# Substitutions in a minibinder against a bdelloid RING-type domain-containing protein

The target was a RING-type domain-containing protein from Bdelloidea.

Target sequence: MGLSTDRIVNNQASTLEHLFCSICHEVLWHPVTCGTCEHSFCETCINEWFQHQQRCPNTCEYQQRARVPHLLTQLLSQLKATCKNTTNGCIEIIPYEALEKHEQTCLYEMRKCQGCLKSILKQNVDQHELQCEYLEILCINCQATYRRRDTHNAIECLRNQMKNQNNLFELKITSLENDLKRQTELLNNIDQQQKTLIGQLDKQSREAEGRQWIR

Starting binder sequence: MSEFEKARDILMKRGIVLTVRAKNKGASPELIEALEDVNRRIAEASPEEIEELIKLQKELMDRI

The predicted pose of the binder on its target:
Amino acid sequence: MGLSTDRIVNNQASTLEHLFCSICHEVLWHPVTCGTCEHSFCETCINEWFQHQQRCPNTCEYQQRARVPHLLTQLLSQLKATCKNTTNGCIEIIPYEALEKHEQTCLYEMRKCQGCLKSILKQNVDQHELQCEYLEILCINCQATYRRRDTHNAIECLRNQMKNQNNLFELKITSLENDLKRQTELLNNIDQQQKTLIGQLDKQSREAEGRQWIR
Amino acid sequence: MSEFEKARDILMKRGIVLTVRAKNKGASPELIEALEDVNRRIAEASPEEIEELIKLQKELMDRI
């Protein structure tokens, strides 16, 4: 989706007008260009557009240009914008080409604590998570989860470990029982084949012995 | 371009924006699928369906 014009600091209406996506009507973000009509769109906008449409938004046959026009890139690079986290206190004014990198590392991004559900600044999250009473912690020994405020005592931990081990043993026993059943069936089949062959050999021997008596 | 075709085009572009916005905010898969269903219906809409689709799109927008 495009970059809101409210975030553009050096807004010059005549140049900014040429930099809009015709789908979202905001400043182009990750632009792609149709080689047929030479209009440009935000990559996310045109990708979503083609989930529902077969033709370019300008009704032409869409062919994505290998490269965005050089002039478009130059004009976009002249823009400076505020951070998406300005409402959280970020006062940075960032060049267009550096905006994505800044927003990936911005310390004013808010995160929601999974324990207490409060919104915490990214820069404070690590310290908060060390002290949050409601945050669930995974025990590496027994694989149980518990809240920091709750006691995870050694007896309960050992009980969980024994339960987990017993469950694994039960699965292994079932697997071995199934393997034994299959091997037993194979041995029974081999035994039946052997009995059949022995019977055939006995019959052939009796027939050969009878032929000797006739001579 | 007829007034119906202009309205449908505007509604489709708005639907695209709402769907991308919902995906960026991590909306539920159910809400995203509902938005995409509305977009599919807009693409094939008759003039009689436009008012219904406008109302449905607005209801889904409020859930983003």
């Amino acid at each position: 989706m495009g970059l809101s014009t409210d975030r553009i600091v050096n807004n010059q209406a005549s140049t900014l007008e040429h930099l809009f996506c015709s789908i979202c009507h905001e400043v182009l973000w990750h632009p792609v260009t149709c080689g047929t009509c030479e209009h440009s769109f935000c990559e996310t906008c045109i990708n979503e557009w083609f989930q529902h449409q077969q033709r370019c938004p300008n009704t032409c046959e869409y062919q994505q240009r290998a490269r965005v026009p050089h002039l478009l890139t130059q004009l976009l690079s002249q823009l400076k914008a505020t951070c998406k986290n300005t409402t959280n206190g970020c006062i940075e004014i960032i060049p267009y080409e550096a905006l994505e990198k800044h927003e990936q590392t911005c310390l004013y991004e808010m995160r929601k604590c999974q324990g207490c559900l409060k919104s915490i600044l990214k820069q404070n999250v690590d310290q908060h998570e060390l002290q949050c009473e409601y945050l669930e912690i995974l025990c590496i020994n027994c694989q149980a989860t518990y809240r920091r405020r709750d006691t995870h005592n050694a007896i309960e931990c050992l009980r969980n470990q024994m339960k987990n081990q017993n469950n694994l043993f039960e699965l292994k026993i079932t697997s071995l029982e199934n393997d034994l059943k299959r091997q037993t069936e194979l041995l029974n089949n081999i035994d039946q084949q052997q009995k059949t062959l022995i019977g055939q050999l006995d019959k052939q021997s009796r027939e050969a012995e009878g032929r000797q008596w006739i001579r | 371009m007829s007034e119906f075709e202009k309205a449908r085009d505007i509604l489709m572009k708005r639907g695209i924006v709402l769907t991308v916005r919902a995906k960026n905010k991590g909306a539920s898969p159910e809400l995203i699928e509902a938005l995409e269903d509305v977009n599919r219906r807009i693409a094939e809409a008759s003039p009689e369906e436009i008012e219904e689709l406008i109302k449905l799109q607005k209801e889904l927008m409020d859930r983003i």

All structures and binding effects described here were computed, not observed experimentally.

## Binder contacts near target M1, C24 and H52

The first design combined V17->T in binder helix 1 with E36->D in helix 2. V17 had touched target M1 and C24, while E36 had rested against target H52, near the like charge of target E48. This form was predicted to grip the target far more tightly and became the running best.

T17 kept valine's contacts and added a hydrogen bond to the target's I23 backbone, plausibly because threonine supplies a hydroxyl within a similar shape. D36 left H52 but remained near E48. Binder M12 gained contact with target Q53, and binder K13 reached target W49 while losing its hydrogen bond to the target's S22 backbone. Neither substitution could be credited alone.

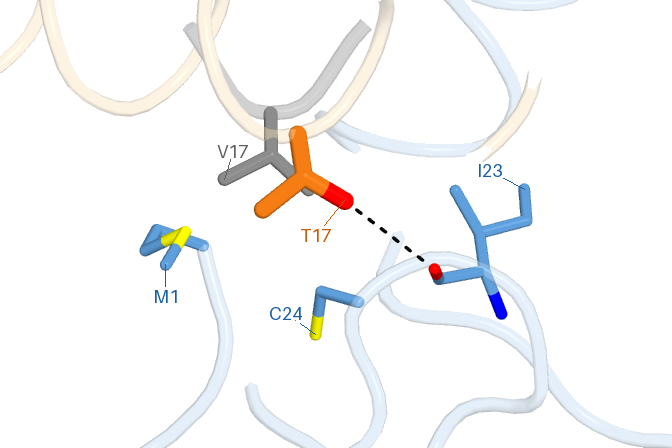
V17->T beside target M1, I23 and C24, with the old side chain gray, the new one orange and target residues blue. Throughout, dashed lines are the polar contacts of just the one model drawn; a bond that most other predictions lack is treated as absent in the text.

T17->R replaced the threonine that touched target M1 and C24 and bonded to the I23 backbone. There was reason to expect much weaker binding. The variant could not be placed reliably on the target, perhaps because a long, charged side chain did not fit where valine and threonine had.

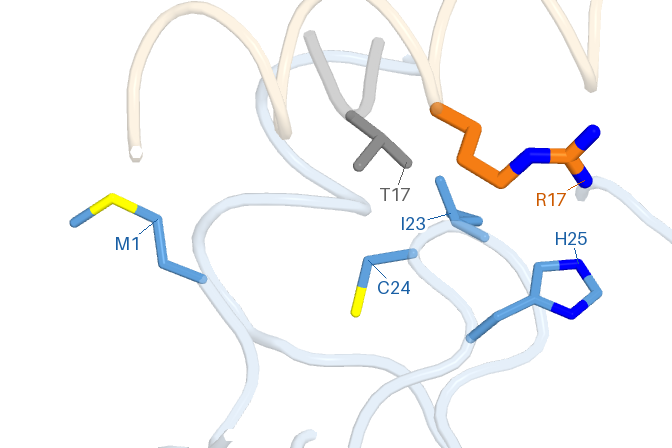
T17->R near target M1, I23, C24 and H25.

D36->N and N39->H together altered the aspartate near target E48 and the asparagine against target H52. Predicted binding trailed that of the running best by a wide margin, and no dependable complex emerged. Removing a like charge might have been expected to help, but any benefit was hidden, possibly by the bulkier histidine.

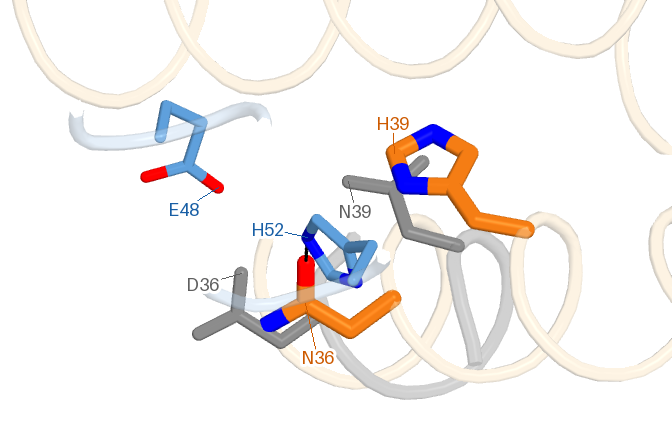
D36->N and N39->H with target E48 and H52.

D36->I put a hydrocarbon side chain in place of the same aspartate near target E48. The computed verdict on binding was strongly unfavorable, and the binder's position became uncertain. Removing the charge was evidently not enough, and isoleucine may have been too bulky or nonpolar for these surroundings.

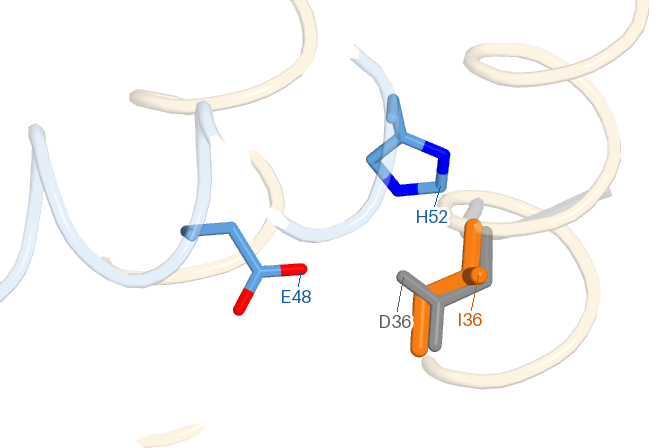
D36->I overlaid on the earlier design's pose, with target E48 and H52.

M12->N was paired with N39->S. The binder's methionine had lain against target W49, H52 and Q53, and its asparagine against H52. This form was modelled as gripping far less tightly, with no well-defined binding arrangement. A short amide would probably cover aromatic rings less well than methionine, although either substitution could have contributed.

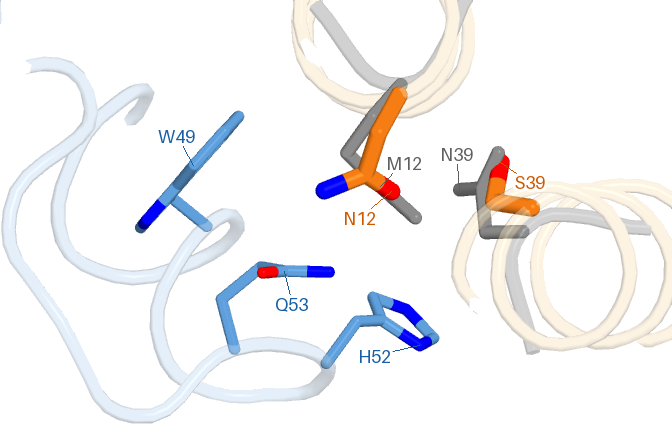
M12->N and N39->S overlaid on the earlier design's pose, with target W49, H52 and Q53.

T17->W and N39->L changed the binder residues that met target M1, I23 and C24 at one site and H52 at the other. There was reason to expect that the pair made binding much weaker. No trustworthy placement was found. Tryptophan may have crowded a site suited to small residues, but its effect could not be separated from that of leucine.

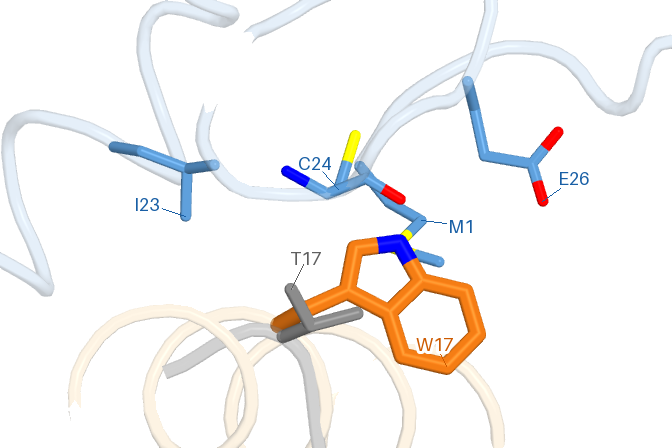
T17->W overlaid on the earlier design's pose, with target M1, I23, C24 and E26.

## Along binder helix 1

D9->N replaced an aspartate that had no persistent contact with the target. Predicted binding surpassed that of the running best, and this design took its place, carrying N9, T17 and D36 forward. N9 formed a hydrogen bond to the target's P57 backbone, and the bond from binder K13 to target S22 returned. The likely explanation was that an amide can donate a hydrogen bond to a backbone carbonyl, which a charged carboxylate cannot.

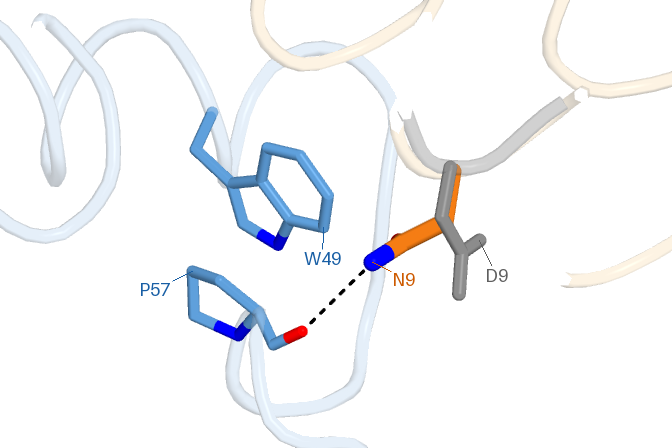
D9->N with target W49 and P57.

K23->E reversed the charge of the binder lysine that formed a salt bridge with target E48. For this substitution, the predicted effect on binding was highly unfavorable. The complex could no longer be modelled with confidence, probably because attraction to E48 had become repulsion.

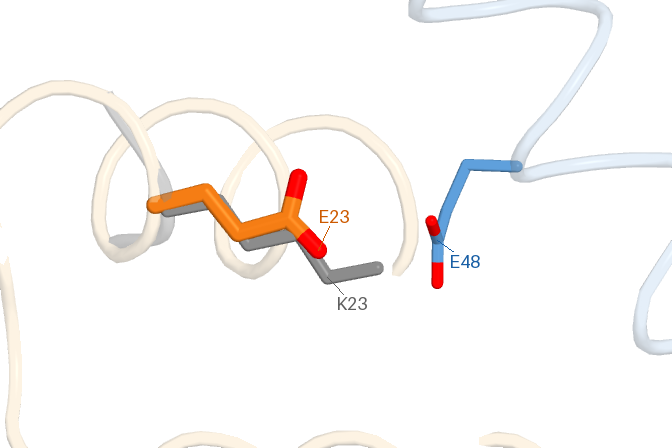
K23->E overlaid on the earlier design's pose, with target E48.

I16->T changed the binder residue nestled among target I23, C45, E48 and W49. The I16->T form was expected to hold the target far less tightly. Its docking was unresolved. Smaller and more polar, threonine presumably left this largely hydrophobic patch poorly filled.

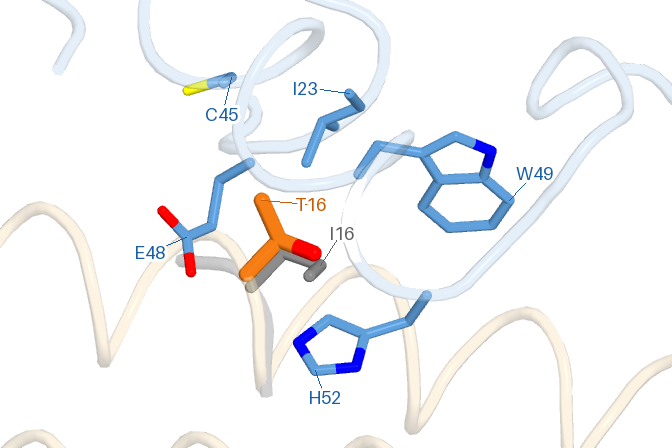
I16->T overlaid on the earlier design's pose, with target I23, C45, E48, W49 and H52.

K13->P and V20->I were introduced together. K13 had bonded to the target's S22 backbone and touched I23 and W49, while V20 had met target M1, T44 and E48. There was reason to expect weaker binding.

P13 kept the I23 and W49 contacts but not the hydrogen bond. I20 additionally reached target C45, which binder I16 no longer touched, and the hydrogen bonds from binder N9 and T17 disappeared. Proline may have distorted helix 1, or the larger isoleucine may have shifted it.

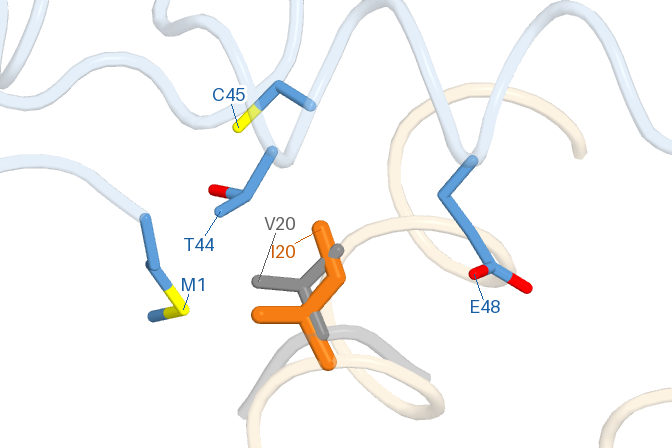
V20->I with target M1, T44, C45 and E48.

## Around target E48 and H52, and binder helix 3

N39->S, now on its own, shortened the binder side chain resting against target H52. Computed binding fell behind that of the running best. S39 still touched H52, and binder I16 now did too, so the contacts did not explain the decline. The greater decline with M12->N included, though on an earlier background, suggested that the methionine also mattered.

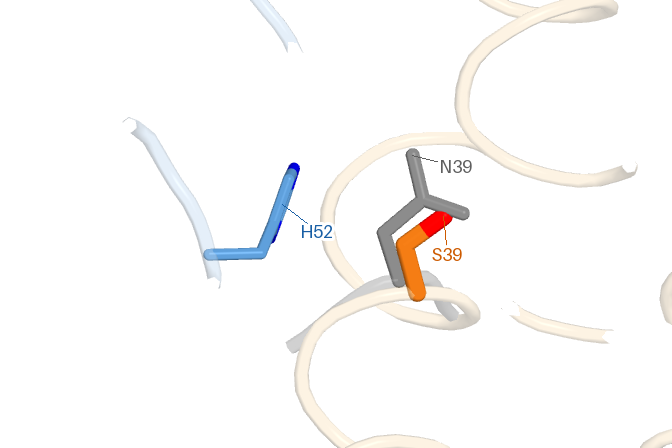
N39->S beside target H52.

N9->Q and V20->K altered the binder's hydrogen bond donor to target P57 and the valine against target M1, T44 and E48. The predicted binding verdict was decidedly unfavorable, and the model gave no credible bound position. Lysine may have been too long for the valine's site despite the nearby acid, or glutamine may have overshot P57.

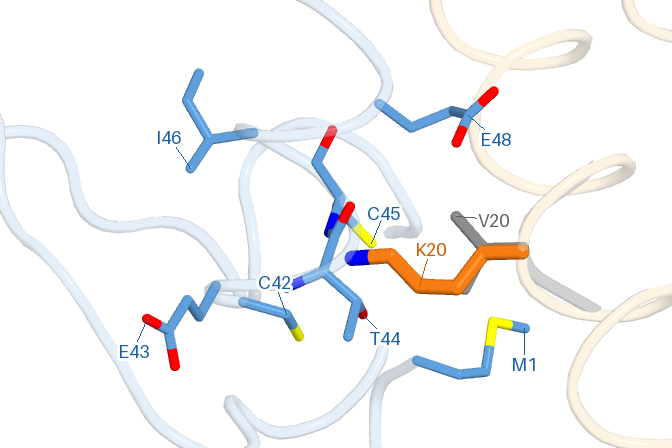
V20->K overlaid on the earlier design's pose, with target residues including M1, T44, C45 and E48.

K55->E reversed a charge in binder helix 3, at a position without lasting target contact. This form was predicted to grip about as tightly as the running best and was not retained. E55 likewise made no sustained contact, which probably accounted for the indifference to charge.

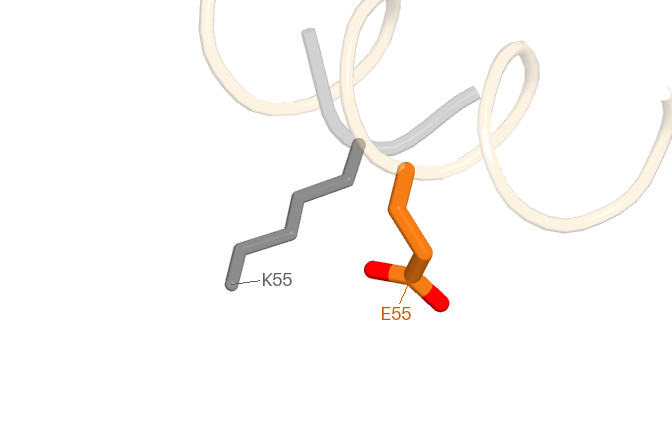
K55->E, with no target residue close enough to be drawn.

T19->A was combined with D36->Y. Binder T19 had touched target E48, and D36, still near that acid, formed a hydrogen bond to target H52 in the running best. There was reason to expect a large loss of binding strength. The binder had no reliable placement. Alanine may have given up useful contact, or tyrosine may have been too large, as suspected for isoleucine at position 36.

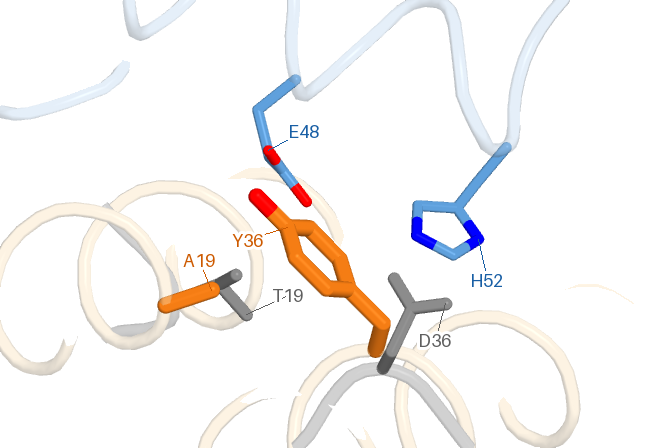
D36->Y and T19->A overlaid on the earlier design's pose, with target E48 and H52.

## The target's S22 loop and the H52 flank

K13->S shortened the binder lysine that bonded to the target's S22 backbone and lay along I23 and W49. Modelled binding trailed that of the running best. S13 retained only the I23 contact. Lysine's length and terminal amine apparently let it both cover W49 and reach S22, a combination that neither serine nor proline achieved.

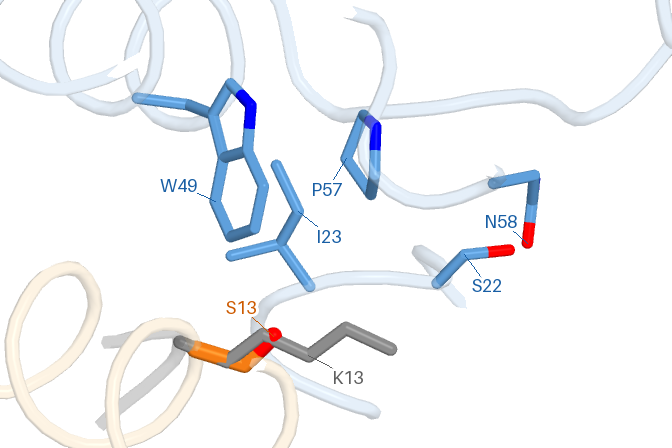
K13->S with target S22, I23, W49, P57 and N58.

R40->H replaced a binder arginine that only grazed target H52. The computed binding verdict was neutral, and the running best stood. Histidine made similarly marginal contact, suggesting that this position contributed little.

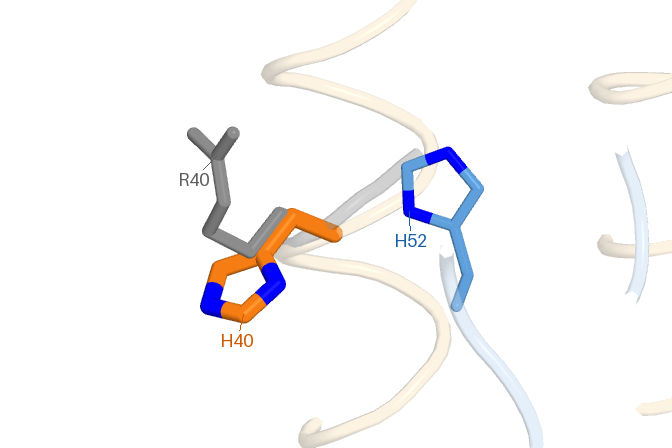
R40->H near target H52.

D36->T removed the binder carboxylate that sat near target E48 and bonded to H52. The D36->T form was expected to grip just about as tightly and was not carried forward. T36 only brushed E48 and H52, so relief of repulsion may have offset the lost hydrogen bond. Set against isoleucine, this pointed to a preference for small, polar residues rather than a need for charge.

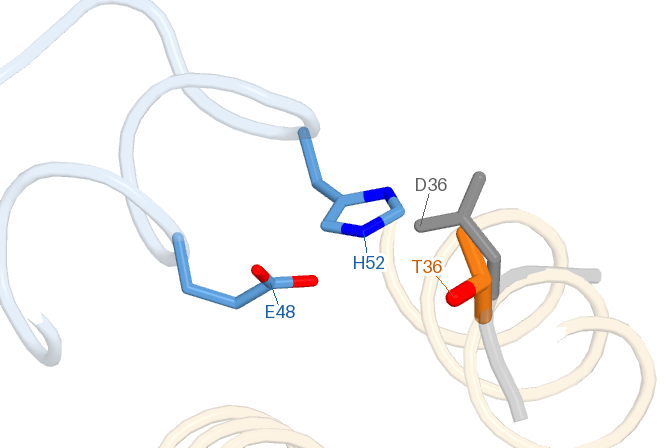
D36->T with target E48 and H52.

K23->Y and N39->Y replaced the binder's salt bridge partner for target E48 and its asparagine against target H52. There was reason to expect far weaker binding, and no convincing complex was obtained. Loss of the positive charge, crowding by the aromatic rings, or both could have been responsible.

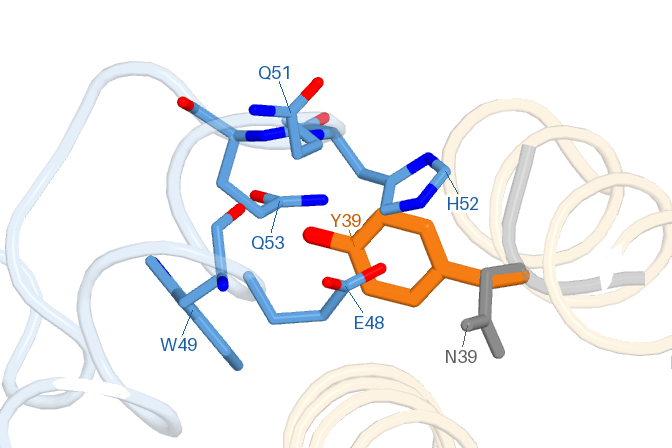
N39->Y overlaid on the earlier design's pose, with target E48, W49, Q51, H52 and Q53.

## What the target favored

The best design overall carried D9->N, V17->T and E36->D. It was predicted to bind far better than the starting binder, with a confidently modelled interface.

Final binder sequence: MSEFEKARNILMKRGITLTVRAKNKGASPELIEALDDVNRRIAEASPEEIEELIKLQKELMDRI

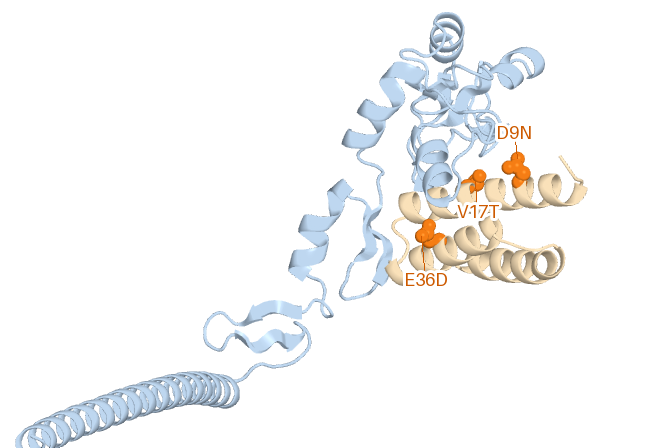
The whole final complex, with the target pale blue, the binder pale orange and side chains differing from the start as orange spheres.

The predictions favored an interface carried mainly by binder helix 1. At its center, they favored hydrophobic I16 against target I23, C45 and W49. M12 over target W49 and H52, and V20 beside target M1 and T44, also appeared worth keeping, although they were changed only in pairs. Around this core, the preferred binder residues engaged the target's backbone: an amide at position 9 for P57, a long lysine at 13 for S22, and a compact threonine at 17 for I23. Positive charge at binder position 23 complemented target E48. Binder T19 and R21 touched target E48 and M1, respectively, but their individual contributions were not established.

On helix 2, the predictions favored a small polar residue, aspartate or threonine, at position 36, and asparagine at 39 against target H52. Binder positions 40 and 55 tolerated the substitutions tried. The changes to avoid were bulk at positions 17 and 36, a smaller polar residue at 16, an acid at 9 or 23, and shortening to serine at 13 or 39. Proline at 13 and larger residues at 20 or 39 were also suspect, though only on the evidence of combined substitutions.